# A nanobody against a Bacillota ferredoxin

The nanobody covers a largely helical face of a Bacillota ferredoxin, along with its adjoining loops. The structures and outcomes below all come from modelling and remain untested by experiment.

Target sequence: MKMNRNEMEALYAFGCPNLKATVERLRMVAALAPDPAAKKLFYMLSVKLSAEGVERWYRCFYRKLRVLKDRREGCYDETDED

Starting nanobody: QVQLQESGGGLVQPGGSLRLSCAASGDFSRAIIVGWYRQAPGHQRELVAVKRAFLPPYYTESVKGRFTISRDNARKMVYLQMNSLKPEDTAVYYCNARSFPRDPDSPELYEYWGQGTQVTVSS

Predicted starting complex, target first:
Amino acid sequence: MKMNRNEMEALYAFGCPNLKATVERLRMVAALAPDPAAKKLFYMLSVKLSAEGVERWYRCFYRKLRVLKDRREGCYDETDED
Amino acid sequence: QVQLQESGGGLVQPGGSLRLSCAASGDFSRAIIVGWYRQAPGHQRELVAVKRAFLPPYYTESVKGRFTISRDNARKMVYLQMNSLKPEDTAVYYCNARSFPRDPDSPELYEYWGQGTQVTVSS
């Protein structure tokens, strides 16, 4: 499964290590979104993450995402582009 | 665990400007959805503007082009710049924030409100 930048940003902002909880979170923020584009992004990501087999890799993927995004906010500013 | 306090309201003439401020305390970094709502007497509270991480802000149609929401994470502030004010903008304005818990298997969405600040637009 391939995720675009907006999907990874949504997952970082709203997700958690638990796949089921993440799907539920995304559906709640989709329901709250007043604009169609945001509703579509959050809802479709929740559908994508509900696909069979996602539970096998999701937790590892989420942990990697957190490590990468947290590093950019913290201790290691010069790692990715030299 | 997030507390919100609005300021910057007041009385202004039509066509004038105000800047509302919302100071957050607590774990504001986890507030992933911030917004402004307003309520006039006898009306329901209505959405004015919402800002979500990485997405462009959304504005209700009646304020588009006149109001700008912004957020300063370093200062834990949310702002609403209100230009070209009209009598119809008269209301109590509320800051709102929503967050998820840091690390649980819970999908629970927490919601926080300020106490509101009065904006009055009159001749």
């Amino acid at each position: 499964m391939k995720m675009n930048r907006n999907e990874m940003e949504a997952l970082y902002a709203f997700g958690c290590p638990n796949l089921k909880a993440t799907v539920e979170r995304l559906r709640m923020v989709a329901a709250l979104a007043p604009d169609p584009a945001a509703k579509k992004l959050f809802y479709m990501l929740s559908v994508k993450l509900s696909a069979e087999g996602v539970e096998r890799w999701y937790r590892c993927f989420y942990r990697k995402l957190r490590v990468l995004k947290d590093r950019r906010e913290g201790c290691y500013d010069e790692t990715d582009e030299d | 665990q997030v507390q919100l306090q609005e300021s910057g309201g007041g009385l202004v003439q039509p066509g004038g400007s105000l800047r509302l401020s919302c100071a957050a305390s607590g774990d504001f970094s986890r507030a992933i959805i911030v917004g402004w709502y307003r309520q006039a007497p006898g009306h329901q509270r209505e959405l004015v503007a919402v800002k979500r991480a990485f997405l462009p802000p959304y504005y209700t149609e009646s304020v588009k082009g006149r109001f700008t929401i912004s957020r300063d994470n370093a200062r834990k502030m949310v702002y609403l710049q209100m230009n070209s004010l009209k009598p119809e903008d008269t209301a109590v304005y509320y800051c709102n924030a929503r967050s998820f818990p840091r690390d649980p298997d819970s999908p629970e969405l927490y919601e926080y409100w300020g106490q509101g600040t009065q904006v009055t637009v009159s001749s």

Numbering runs sequentially along each chain, without an antibody scheme. Every replacement is in the binder, and each variant is compared with the baseline, the best design so far.

## The CDR2 and CDR3 contacts

Problem: R52 in CDR2 forms a salt bridge with target D35, and P107 in CDR3 touches target A21 and E24. What do R52→T and P107→T do?

Solution: Predicted binding is about unchanged, so the baseline stays. T107 keeps proline's partners, while T52 meets target F14 and F42, perhaps offsetting the lost bridge.

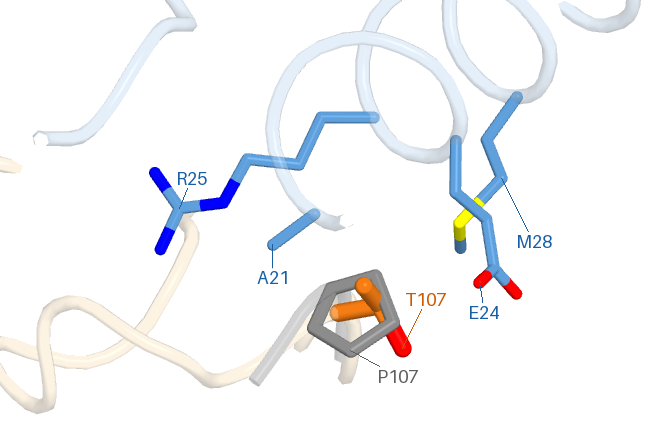
P107→T beside target A21 and E24, with the old side chain gray, the new one orange and target residues blue. Each close-up shows one of several predicted models, with close polar atoms joined by dashes; the discussion ignores those that don't recur across predictions.

Problem: F54 in CDR2 lies against target E9, A10, L41 and F42; S106 in CDR3 makes a backbone hydrogen bond to target R25. How do F54→M and S106→D fare?

Solution: The variant is predicted to bind far worse, with no reliable placement. Flexible methionine may substitute poorly for a flat ring, though either replacement could be responsible.

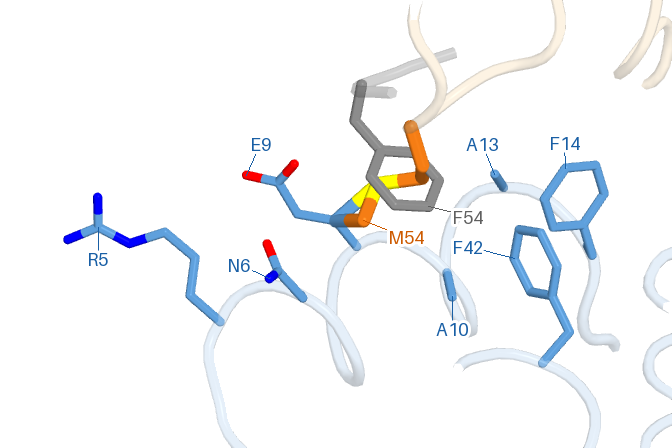
F54→M near target E9, A10 and F42.

Problem: In CDR3, F100 contacts target F14, R25, M28 and V29, while P104 grazes target C16 and R25. What follows from F100→Y and P104→L?

Solution: Much worse binding is predicted, and the model cannot settle on an arrangement. The hydroxyl may suit its greasy surroundings poorly, or removing proline may loosen the loop.

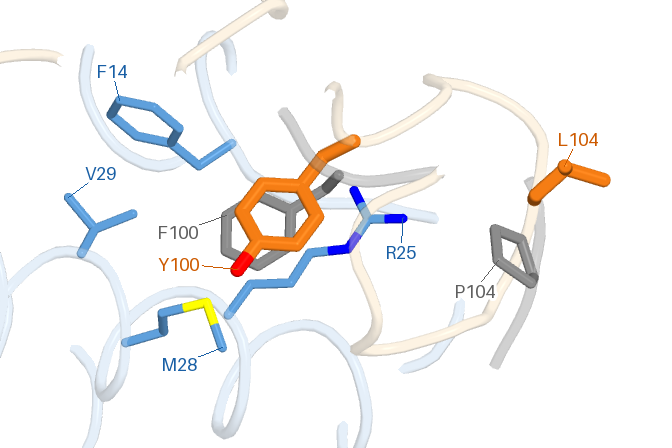
F100→Y and P104→L, with target F14, R25, M28 and V29.

## Across the three loops

Problem: I32 in CDR1 rests on target F14; R102 in CDR3 has no lasting partner. What about I32→N with R102→P?

Solution: This variant is predicted to bind far worse and cannot be docked convincingly. Proline might distort CDR3, but the pair does not separate the causes.

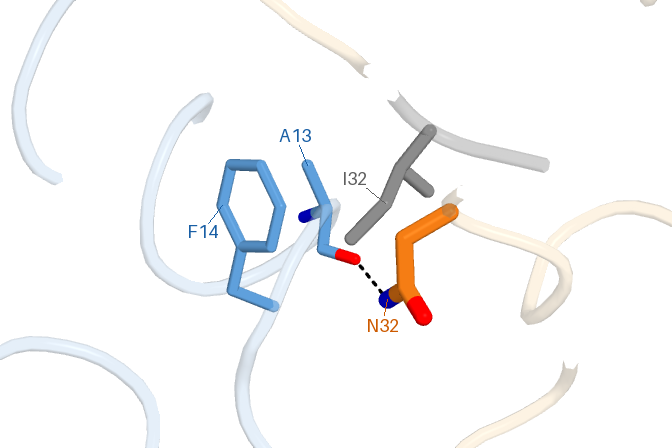
I32→N beside target A13 and F14.

Problem: In CDR3, P101 hydrogen-bonds through its backbone to target R25, and D103 makes no persistent contact. What do P101→L and D103→T bring?

Solution: Predicted binding is far worse. The binder shifts: L101 only brushes target D35, and binder L47 and V50 leave target P34. An altered loop shape may be responsible.

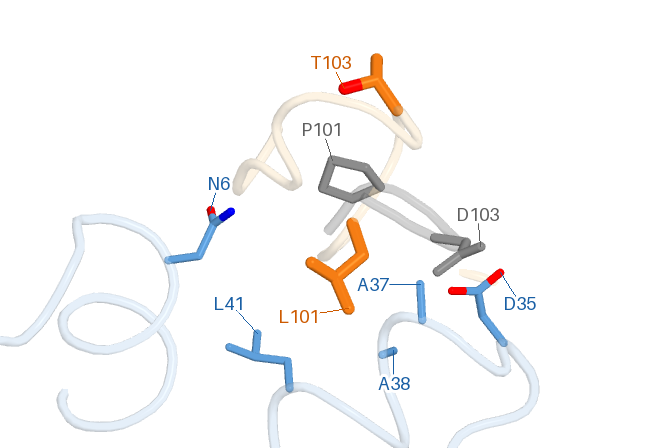
P101→L and D103→T near target D35, A38 and L41, with the old binder laid onto the new pose.

Problem: F54 reaches target L41 and F42, and F100 reaches target M28 and V29. How do F54→L and F100→V compare?

Solution: The model predicts far worse binding and finds no dependable pose. The smaller side chains probably leave hydrophobic surface unfilled.

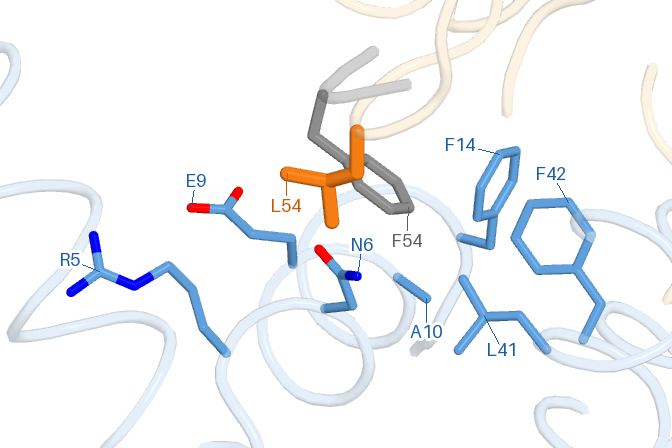
F54→L near target A10, L41 and F42, with the variant laid onto the earlier design's pose.

Problem: R52 pairs with target D35, and R98 in CDR3 leans on target L32. What happens with R52→I and R98→K?

Solution: The variant is predicted to bind better and becomes the baseline. K98 keeps the L32 contact, while I52 nestles against target F14, A33 and F42. Binder D103 gains a backbone bond to target R25, as it did with T52. Nonpolar packing plausibly outweighs the salt bridge, though K98 may contribute.

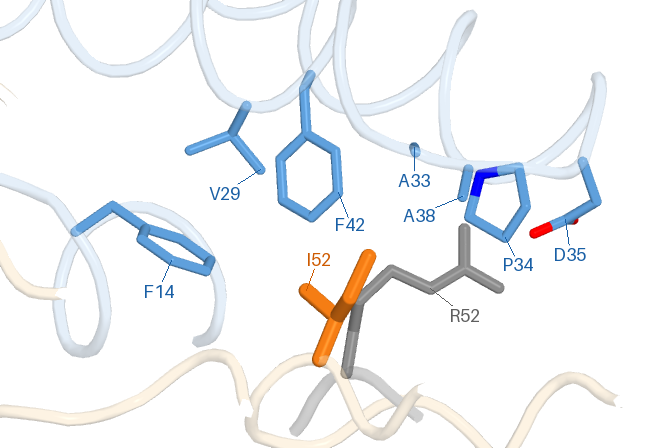
R52→I among target F14, A33, D35 and F42.

## CDR3 around target R25

Problem: F100 sits against target F14, R25, M28 and V29, and S106's backbone bonds to R25. What is the effect of F100→Y with S106→D?

Solution: Binding is predicted to be worse. Y100 hydrogen-bonds to R25's backbone but loses M28. D106 keeps its bond, while binder D103 loses its own. The new polar contact may not repay these losses.

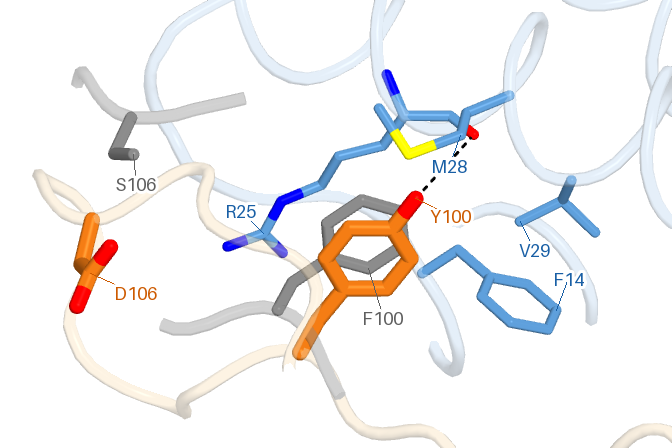
F100→Y and S106→D, with target F14, R25, M28 and V29.

Problem: D105 hydrogen-bonds to target N18, and P107 touches target A21 and E24. Where do D105→N and P107→A lead?

Solution: Predicted binding is better, and both replacements carry forward. Their partners stay the same, so contacts do not explain the gain; removing a charge or relaxing the loop might.

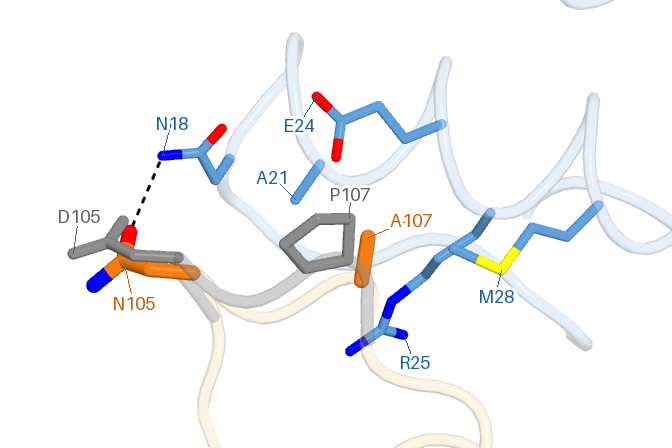
P107→A and D105→N beside target N18, A21 and E24.

Problem: P101's backbone bonds to target R25. What does P101→S do alone?

Solution: The model predicts much the same binding, and proline stays. Serine preserves the bond, which suggests that it does not require proline's ring.

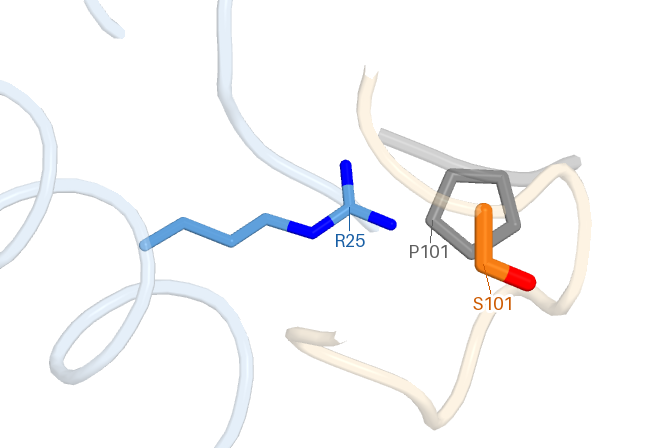
P101→S beside target R25.

Problem: F100 covers target F14, R25, M28 and V29; L109 in CDR3 skims target M28 and L32. How do F100→S and L109→I perform?

Solution: The pair is predicted to bind worse. I109 settles against M28, but S100 hardly reaches R25, and binder P101 loses its bond there. Serine is probably too small to replace the ring.

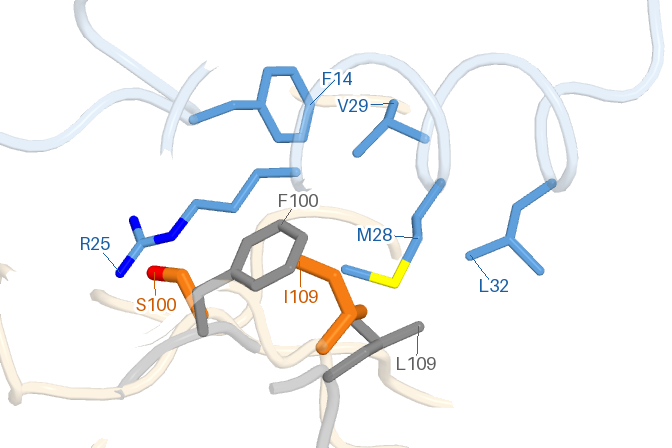
F100→S and L109→I, with target F14, R25, M28, V29 and L32.

## Around target F14 and P34

Problem: I32 rests on target F14. What does I32→N do by itself?

Solution: It is predicted to bind better, giving a new baseline. N32 still touches F14, and now also contacts target A13 and hydrogen-bonds to its backbone, something isoleucine's side chain cannot do. The earlier result with R102→P therefore probably reflects the proline, although the baseline has also changed.

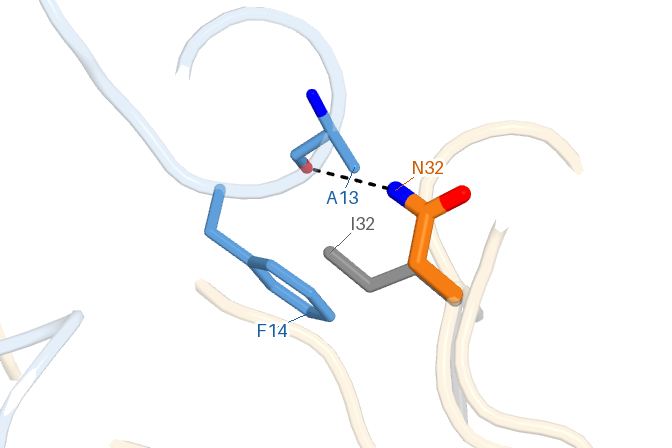
I32→N next to target A13 and F14.

Problem: I52 contacts target F14, A33 and F42, and S106's backbone bonds to target R25. What comes of I52→L and S106→Y?

Solution: Worse binding is predicted. Y106 keeps the bond and L52 adds target V29, but binder I33 loses V29 and framework L47 loses target P34. Leucine's different branching may disturb its neighbours, though tyrosine could also matter.

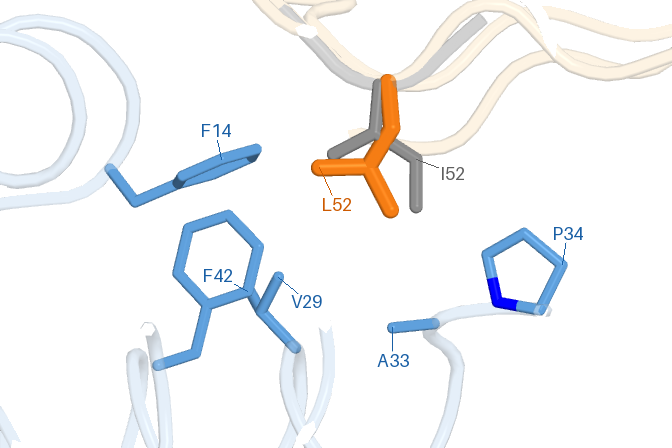
I52→L among target F14, V29, A33 and F42.

Problem: F54 now touches target N6, E9, A10 and L41, while Y58 in CDR2 lies on target P34 and D35. What about F54→L and Y58→N?

Solution: The variant is predicted to bind far worse. L54 retains only E9 and A10, and N58 only P34. Both seem too small to cover what the rings did.

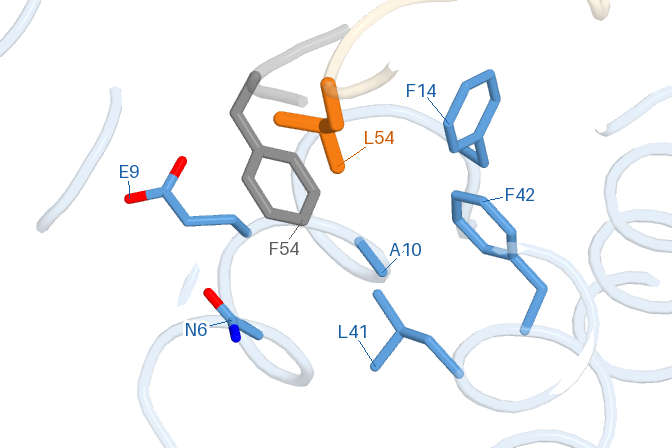
F54→L near target N6, E9, A10 and L41.

## The rim of the interface

Problem: S29 in CDR1 has no regular partner, and A107 touches target E24. How do S29→R and A107→T fare?

Solution: Predicted binding barely moves, and neither is kept. R29 reaches target C75 and T107 adds target A21, but binder P104 loses a backbone bond with target N18, perhaps cancelling any gain.

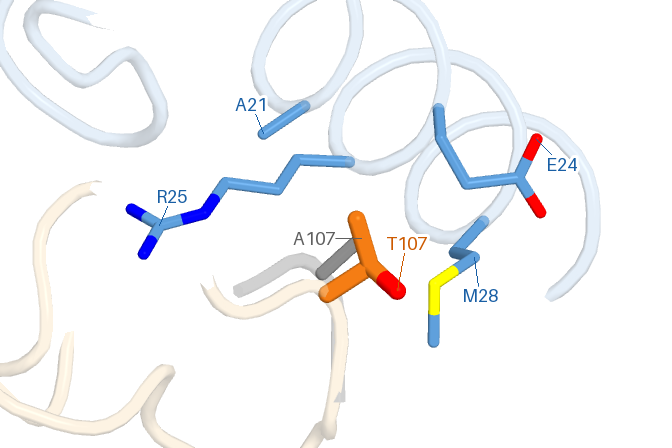
A107→T beside target A21 and E24.

Problem: R102 holds no stable contact with the target. What does R102→K change?

Solution: The variant is predicted to bind about equally well, so the baseline stands. Lysine keeps the charge and likewise finds no lasting partner.

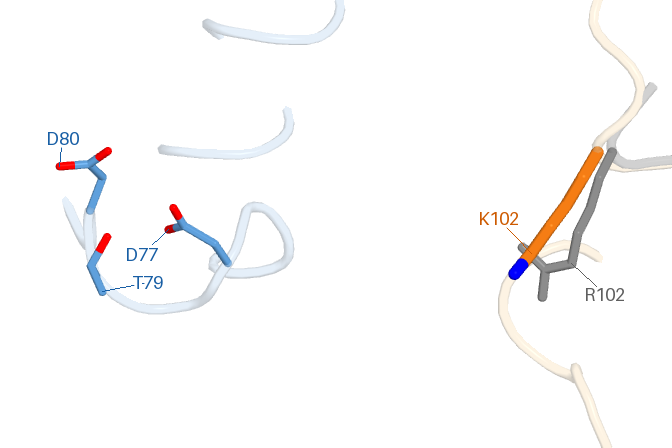
R102→K, with target D77, T79 and D80.

## CDR2 beside the P34 loop

Problem: I52 meets target F14, A33 and F42, and Y58 meets target P34 and D35. What results from I52→L with Y58→L?

Solution: Far worse binding is predicted. Both leucines keep those partners and L52 adds target V29, yet the I33–V29 and L47–P34 contacts, binder to target, disappear again. Leucine may fit less well at 52, or lack the flat face that suits P34 at 58.

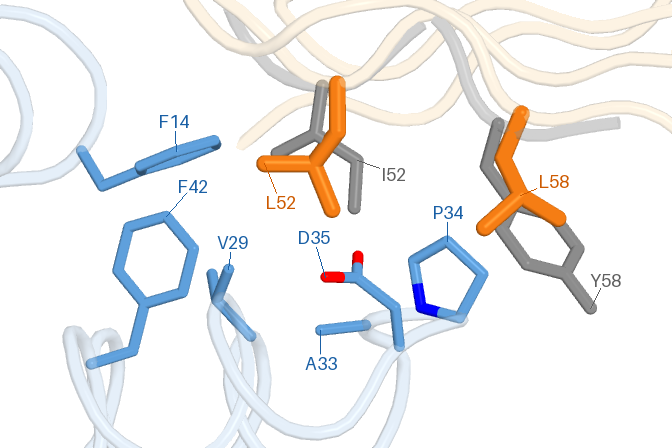
I52→L and Y58→L, with target F14, V29, A33, P34, D35 and F42.

## What this surface wants

The best design carries I32→N, R52→I, R98→K, D105→N and P107→A. It is predicted to bind far better than the start, with a confidently modelled interface.

Final nanobody: QVQLQESGGGLVQPGGSLRLSCAASGDFSRANIVGWYRQAPGHQRELVAVKIAFLPPYYTESVKGRFTISRDNARKMVYLQMNSLKPEDTAVYYCNAKSFPRDPNSAELYEYWGQGTQVTVSS

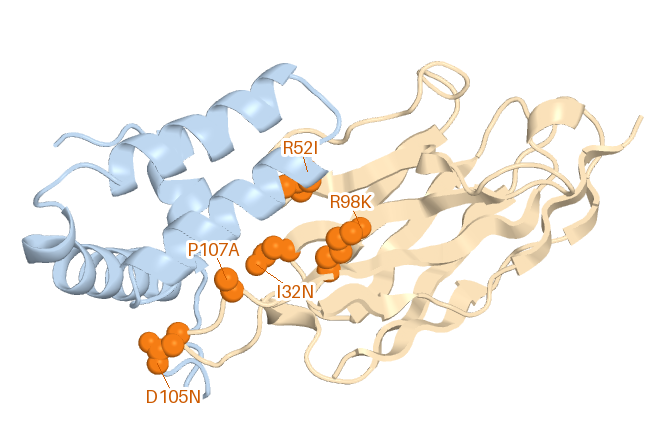
The final complex, with the target pale blue, the binder pale orange and side chains that differ from the start as orange spheres.

The predictions favor hydrophobic coverage of target F14 and its neighbours, using binder I52 and F100, with binder N32 bonding to the nearby backbone of target A13. They also favor aromatic binder residues at 54, against target A10 and L41, and at 58, against target P34. The salt bridge to target D35 appears dispensable.

CDR3 should keep its backbone bonds to target R25 and N18, with neutral N105 and small A107 the preferred pair. Serine at 101 and lysine at 102 are tolerated. The predictions argue against replacing F54, Y58 or F100, and against leucine at 52, proline at 102, or aspartate or tyrosine at 106, although each of these was tested only alongside another replacement.